Researcher: This site on a CMP/dCMP-type deaminase domain-containing protein from Hyphomicrobiales mixes aromatic rings and other nonpolar groups with charges of both signs. A binder has to cover the greasy parts while compensating any polar groups it cuts off from water.

The target sequence is: MNDTELMALAQRAAGGSPNRVRQVGAAVFLCDGGEPIAACNTFPAGVADLDWRHEGDGRFVWIEHAERNAVYAAARAGRALDGATLATSFFPCIDCARAIVQTGIVRLVTPEPALEDPVWGTAFLRSRVILEEGGVELAFL

The starting minibinder, 63 residues long, is: DLREEALFMARAFIEEGPSEYGKEAKEAFDQLEYGDPSEEEMQEMLEMFQEFQEEVALRYPPV

The two are predicted to dock like this:
Amino acid sequence: MNDTELMALAQRAAGGSPNRVRQVGAAVFLCDGGEPIAACNTFPAGVADLDWRHEGDGRFVWIEHAERNAVYAAARAGRALDGATLATSFFPCIDCARAIVQTGIVRLVTPEPALEDPVWGTAFLRSRVILEEGGVELAFL
Amino acid sequence: DLREEALFMARAFIEEGPSEYGKEAKEAFDQLEYGDPSEEEMQEMLEMFQEFQEEVALRYPPV
Repeated sequence: MNDTELMALAQRAAGGSPNRVRQVGAAVFLCDGGEPIAACNTFPAGVADLDWRHEGDGRFVWIEHAERNAVYAAARAGRALDGATLATSFFPCIDCARAIVQTGIVRLVTPEPALEDPVWGTAFLRSRVILEEGGVELAFL
Repeated sequence: DLREEALFMARAFIEEGPSEYGKEAKEAFDQLEYGDPSEEEMQEMLEMFQEFQEEVALRYPPV
């Protein structure tokens, strides 16, 4: 599966996101050669999607990131992520960057990080450092 | 231009930042848009927003 095909899966997965600010998708192609795993940023399983949970800072509390949902889905399926390629429709946050490194993912297909973003740019720079030092190849699409 | 840079930071925090920074971002925006802040005051606003950026990076993933 090439980078463009995997990114398309991630972008399609983003369409399932109930988040009101930013809909993010992730798709991982594992070395076992099985079907890719796709996920979006959404409430954890069984956590109710209630209007008030979207208000103010609620998205930072109640919604799990697409990247980590893909990682957790692989874990629940007993499928190893060592050597995998991950595509994300949005550049990973610091927490997800650490998860990507620690699971053994070696290649990340993702948009260029908005390093000049006044709110998020510092976080994106740190995510990039973590990914690069962690040996994750960055392929920008 | 210090004014343009400070306005850009203030608008971004008002629109997309965590809520705890909203009051100070709105106050800075009002001073920049409707007041006459000194160069020193605008530099202090930029330093404040840099501190907010650091706190956001530590405490809030972009979602």

How do they meet?

Modeller: The structures and binding effects here are all a model's predictions, plausible but unmeasured. Binder helices 1 and 3 meet the target loop carrying Pro118 and Val119, while the binder's C-terminal tail reaches target His65, Phe90 and Cys93. Each design is compared with the template, meaning the best design so far.

Researcher: Is E54Q likely to harm binding?

Modeller: No, it is predicted to be neutral. In binder helix 3, Glu54 forms a salt bridge with target Arg126, and glutamine replaces it with a hydrogen bond. Binder Tyr60 also gains contact with target Trp120. An uncharged polar partner seems sufficient for the arginine, but the template stays.

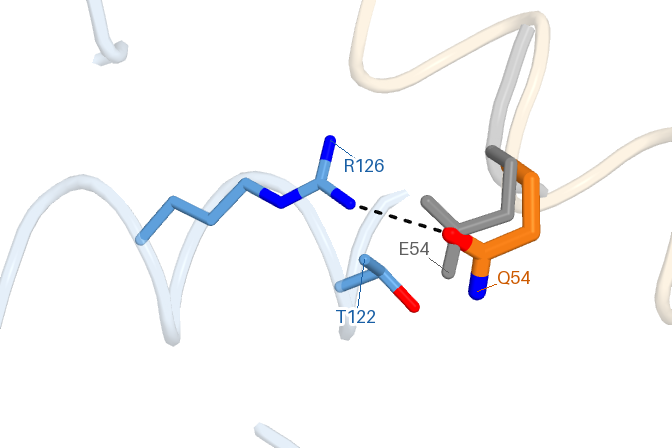
E54Q beside target Thr122 and Arg126, with the old side chain gray, the new one orange and target residues blue. Here and below, any dashes link polar atoms that lie close in one sampled model; the text follows the consensus of the predictions, so the two can differ.

Researcher: How would you characterise the impact of Q53W on the bound state?

Modeller: The modelled bound state is destabilised, so the substitution is dropped. Gln53, in binder helix 3, rests against target Pro118 and hydrogen-bonds to its backbone. The tryptophan design cannot be placed reliably, so poor accommodation of the bulky ring is only a guess.

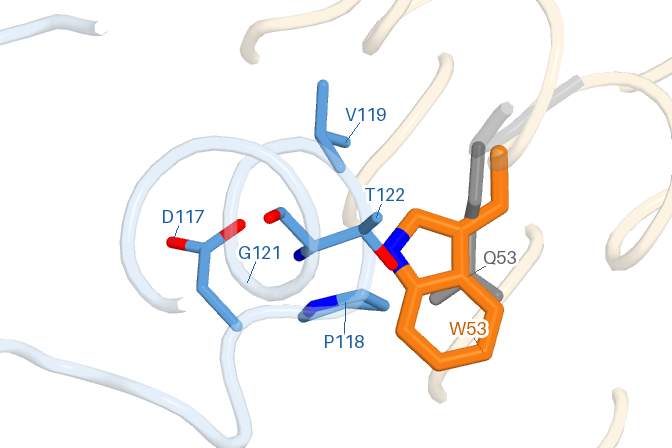
Q53W with target Asp117, Pro118, Val119 and Thr122.

Researcher: Any binding benefit from Y60A?

Modeller: No predicted benefit and no harm, leaving the template unchanged. Tyr60 in the binder's tail lies against target Phe60, whereas alanine only grazes target Asp95 and Trp120. Binder Val63 gains a backbone hydrogen bond to target Asn19, and binder Glu16 loses its bond to target Trp120. The tyrosine ring appears dispensable.

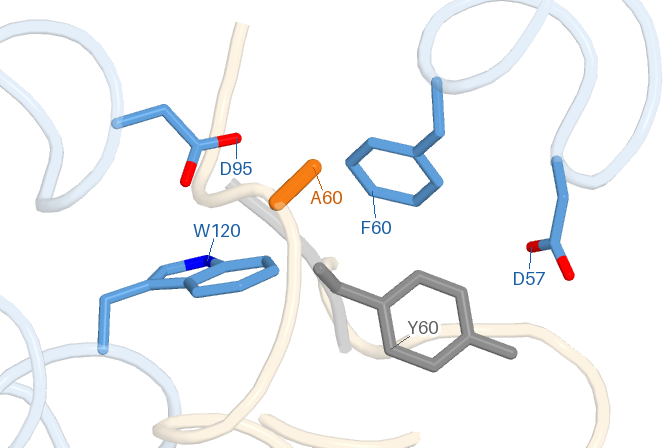
Y60A with target Asp57, Phe60, Asp95 and Trp120.

Researcher: A colleague asks whether the A57R design binds more poorly than the template. Does it?

Modeller: Yes, weaker binding is predicted, and alanine stays. Ala57, in binder helix 3, nestles against target Thr122, Ala123 and Arg126. Arginine yields no dependable bound arrangement. A long cation may be hard to fit where a methyl group sits, particularly beside another arginine.

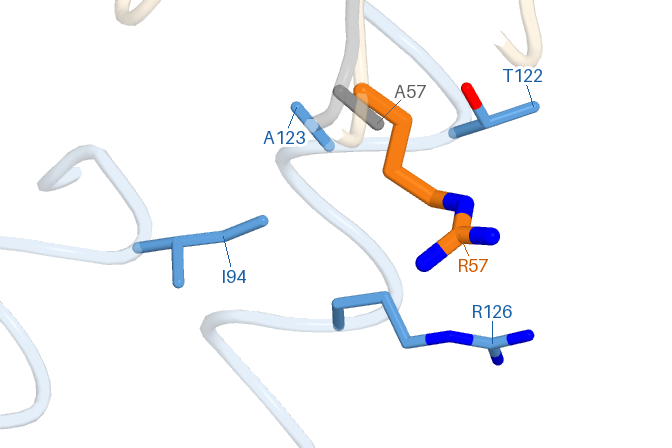
A57R with target Ile94, Thr122, Ala123 and Arg126.

Researcher: How does the F29Y design fare against the target?

Modeller: About as well as the template in the prediction, so it is not adopted. Position 29 lies in binder helix 2, and neither ring makes sustained contact with the target. The added hydroxyl has no partner across the interface.

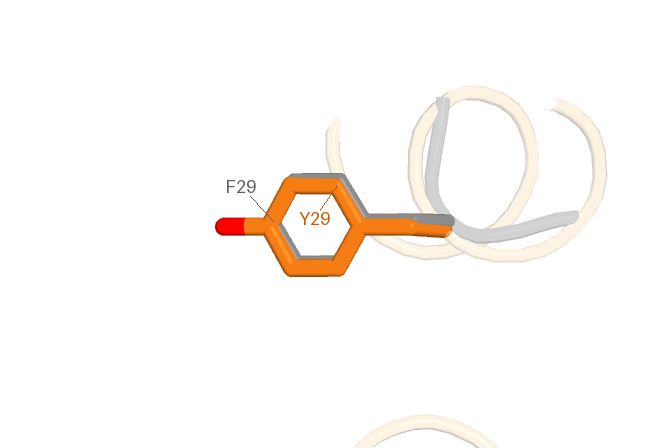
F29Y, with no target residue near enough to draw.

Researcher: Does E16Y give better affinity than the template has?

Modeller: No, predicted affinity is about equal, and glutamate stays. Glu16, in binder helix 1, forms a salt bridge with target Arg22 and a hydrogen bond with Trp120, but sits near the target's negative Asp117. Tyrosine instead hydrogen-bonds to that aspartate and lies against it and target Val119 and Trp120. The backbone bond to target Arg59 persists, and binder Tyr60 gains contact with target Trp120. New packing and reduced repulsion may offset the lost bridge.

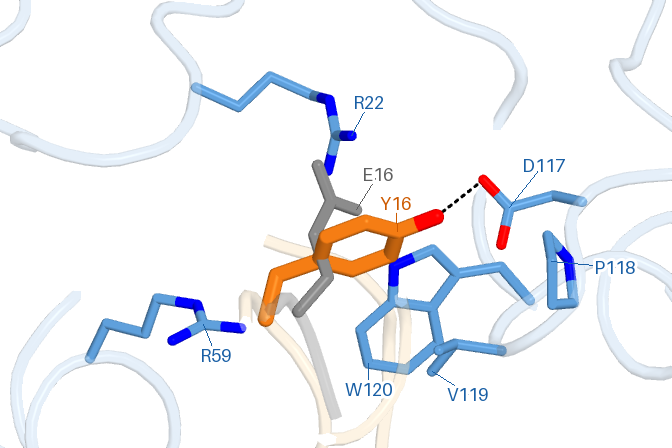
E16Y with target Arg22, Arg59, Asp117, Val119 and Trp120.

Researcher: Is F13R likely to be harmful to binding?

Modeller: Yes, it is predicted to be harmful and is discarded. Phe13, in binder helix 1, covers target Pro118 and Val119. The arginine design has no trustworthy placement, but a charged group is plausibly a poor match for those nonpolar side chains.

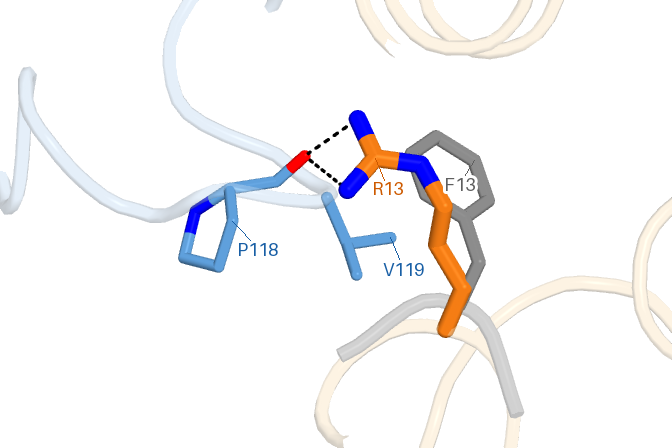
F13R with target Pro118 and Val119.

Researcher: What does A12S do to the bound state?

Modeller: Its computed stability is essentially unaltered, so the template stands. Ala12, in binder helix 1, touches target Pro118, and serine does the same. The hydroxyl seems tolerated, though it finds no hydrogen bond to the target.

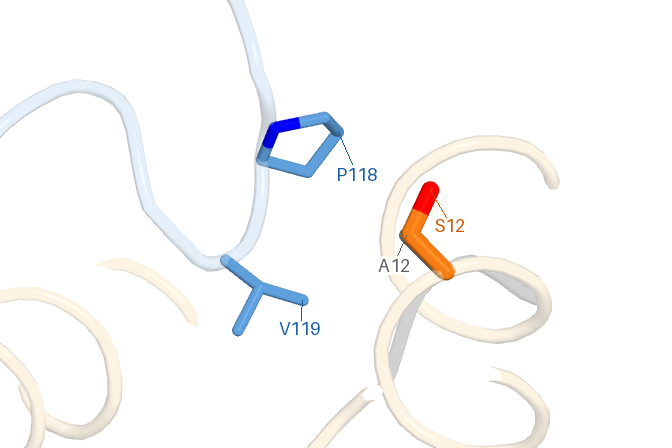
A12S with target Pro118 and Val119.

Researcher: Does M48L bring any binding benefit?

Modeller: Neither benefit nor harm is predicted, and methionine remains. Although position 48 belongs to binder helix 3, neither side chain engages the target consistently, so this nonpolar exchange has little to act on.

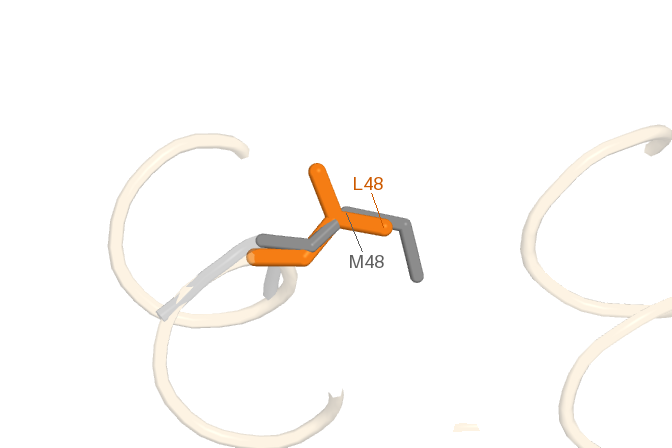
M48L, with no target residue within drawing distance.

Researcher: Would a colleague be justified in expecting poorer binding from V56D, or not?

Modeller: Yes, the prediction is for poorer binding, so valine is kept. Val56, in binder helix 3, sits against target Val119 and Trp120. With aspartate, the bound geometry is uncertain. Stripping water from a carboxylate to press it onto this hydrophobic patch is probably costly.

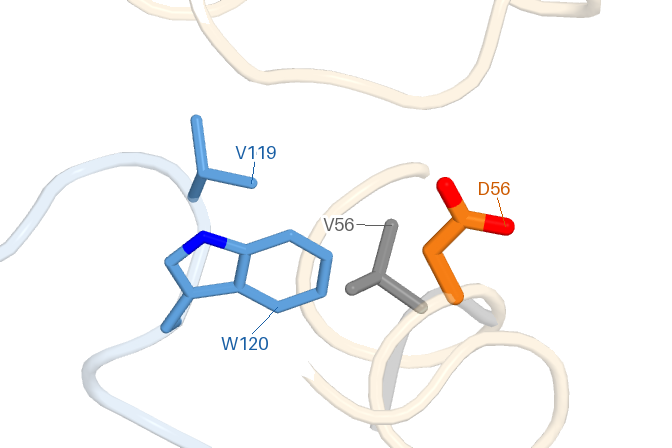
V56D with target Val119 and Trp120.

Researcher: How does P61S fare compared with the template?

Modeller: It is predicted to fare far better and becomes the template. Pro61 in the binder's tail contacts target His65 and Cys93, while serine keeps only the cysteine contact. Binder Tyr60 gains contact with target Trp120, but that also happens in neutral designs, so the contacts do not explain so large a gain. Removing proline's backbone constraint may let the tail settle more comfortably.

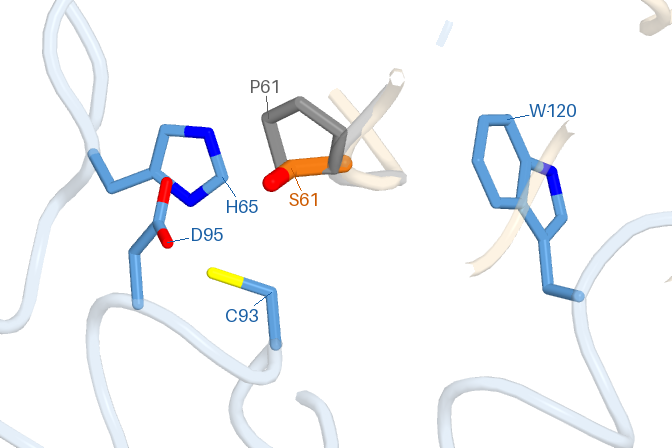
P61S with target His65, Cys93, Asp95 and Trp120.

Researcher: Does E54Y improve on this template's affinity?

Modeller: No, computed affinity is poorer, and glutamate is retained. Tyrosine gives up the salt bridge to target Arg126 and leans on target Thr122, while binder Ala57 picks up contact with the arginine. Since glutamine is tolerated here, the likely cost is losing a polar partner for that arginine, more than losing the charge.

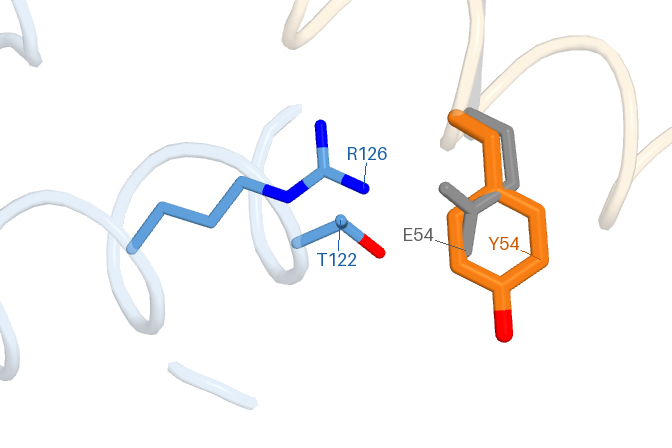
E54Y with target Thr122 and Arg126.

Researcher: How would you describe the effect of A12G on the bound state?

Modeller: The modelled bound state is stabilised, making A12G/P61S the template. Alanine's contact with target Pro118 gives way to a faint brush with Pro118 and Val119. Meanwhile, binder Glu16 settles against target Trp120, and binder Gln53 adds a hydrogen bond to the backbone of target Asp117. Removing the side chain may let neighbours approach more closely, which serine would not allow.

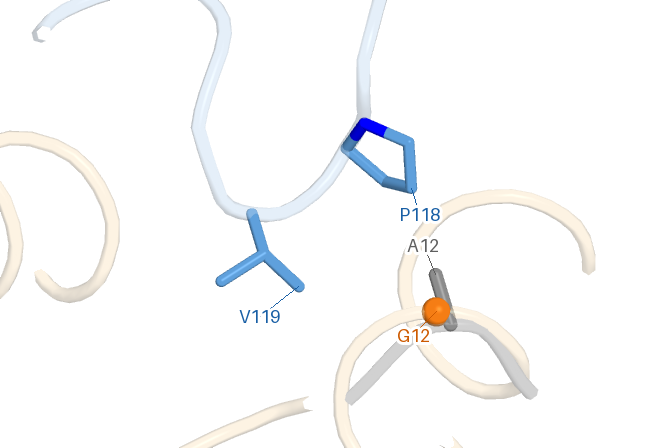
A12G with target Pro118 and Val119.

Researcher: Any benefit to binding from P62W?

Modeller: None. It is a large predicted liability and is rejected. Pro62 in the binder's tail fits among target Phe90, Cys93, Trp120 and Phe124. Tryptophan keeps those contacts, reaches target Pro92 and Ala123, and adds hydrogen bonds involving target His65 and Phe91. Binder Ser61 also bonds to target Asp95. However, binder Val63 loses its backbone bond to target Arg59, and binder Glu16 its packing against target Trp120. The larger ring may displace the tail at a cost the extra contacts cannot repay.

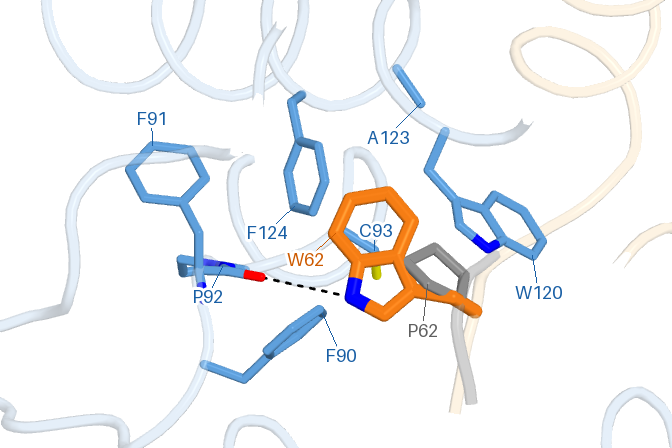
P62W with target Phe90, Phe91, Cys93, Trp120 and Phe124.

Researcher: On the present template, my colleague wonders, does Q53W make binding poorer?

Modeller: Yes, far poorer by prediction, so glutamine stays. Binder Gln53 now hydrogen-bonds to the backbones of target Asp117 and Pro118. Tryptophan keeps only the latter bond while spreading over target Pro118, Val119 and Thr122, and binder Glu16 loses its packing against target Trp120. Both tryptophan designs suggest that a slender amide suits this loop better than a broad ring.

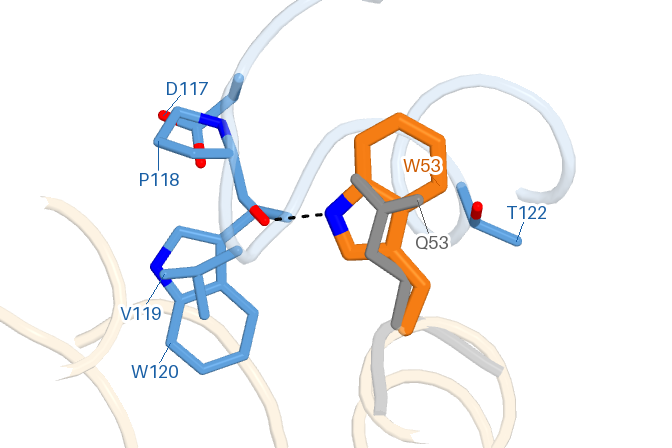
Q53W with target Asp117, Pro118, Val119, Trp120 and Thr122.

Researcher: How does the M9R design compare?

Modeller: It is expected to fare about equally and is not carried forward. In binder helix 1, arginine lies against target Pro118 as methionine does, perhaps using its hydrocarbon stem. Binder Gln53 trades its bonds to the backbones of target Asp117 and Pro118 for one to Gly121, and touches target Val119. Binder Glu16 gains contact with target Val21. These shifts apparently balance.

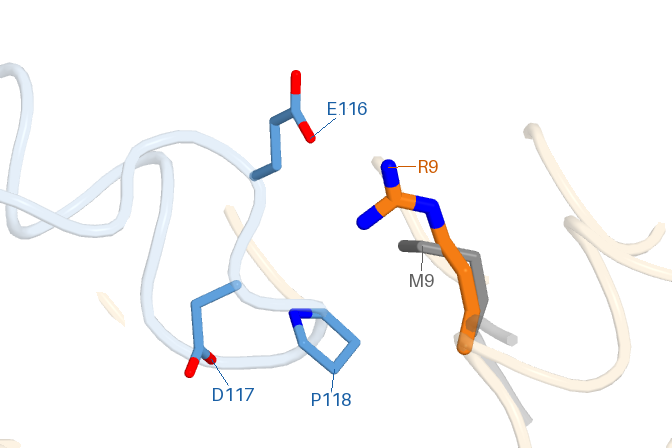
M9R with target Glu116, Asp117 and Pro118.

Researcher: Does E16R give the binder better affinity?

Modeller: No, predicted affinity is poorer, and the template holds. Arginine forms a salt bridge with target Asp117 and keeps the backbone bond to target Arg59. But it puts a like charge beside target Arg22 and loses both the hydrogen bond and the packing with target Trp120. Tyrosine avoids that repulsion and still touches the tryptophan, which may explain their different outcomes.

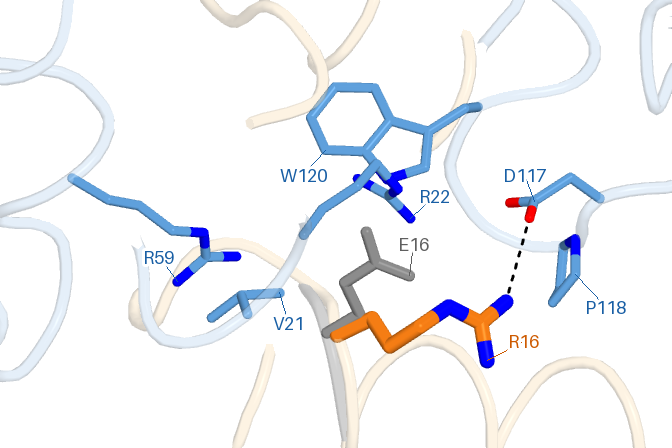
E16R with target Arg22, Arg59, Asp117 and Trp120.

Researcher: Is F8Y likely to hurt binding?

Modeller: No, the predicted effect is neutral, and phenylalanine remains. Either ring at this position in binder helix 1 rests on target Pro118. Tyrosine adds a hydrogen bond to the backbone of target Glu116, which may merely replace one with water.

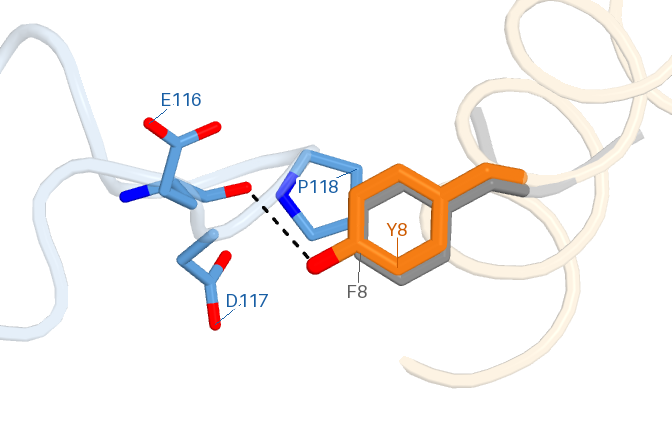
F8Y with target Glu116, Asp117 and Pro118.

Researcher: Which design is best overall?

Modeller: A12G/P61S, which is predicted to bind far better than the starting design and has a confidently modelled interface.

Its sequence is: DLREEALFMARGFIEEGPSEYGKEAKEAFDQLEYGDPSEEEMQEMLEMFQEFQEEVALRYSPV

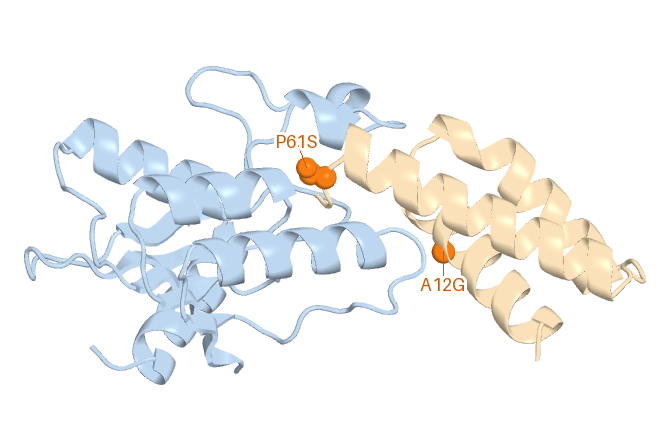
The whole final complex, with the target pale blue, the binder pale orange and the A12G/P61S substitutions as orange spheres.

Researcher: What does this target want from a binder?

Modeller: The predictions favour nonpolar cover for target Pro118, Val119 and Trp120, supplied by binder Phe8, Met9, Phe13 and Val56, with glycine at binder position 12 and a small Ala57 against target Thr122 and Ala123. In the binder's tail, they favour serine over proline at 61 and a compact Pro62 among the target's aromatic rings, with Val63 bonded to target Arg59. Binder Pro18 and Ser19 meet target Phe60 and Asp57 respectively, though no substitution tests them.

Among the binder's polar positions, they favour glutamine at 53 for the target loop's backbone, glutamate or glutamine at 54 for target Arg126, and glutamate or tyrosine at 16 beside target Trp120. They tolerate the substitutions tried at binder positions 8, 9, 29, 48 and 60. They argue against arginine at 13, 16 or 57, aspartate at 56, tyrosine at 54 and tryptophan at 53 or 62, even where the larger side chain touches more of the target.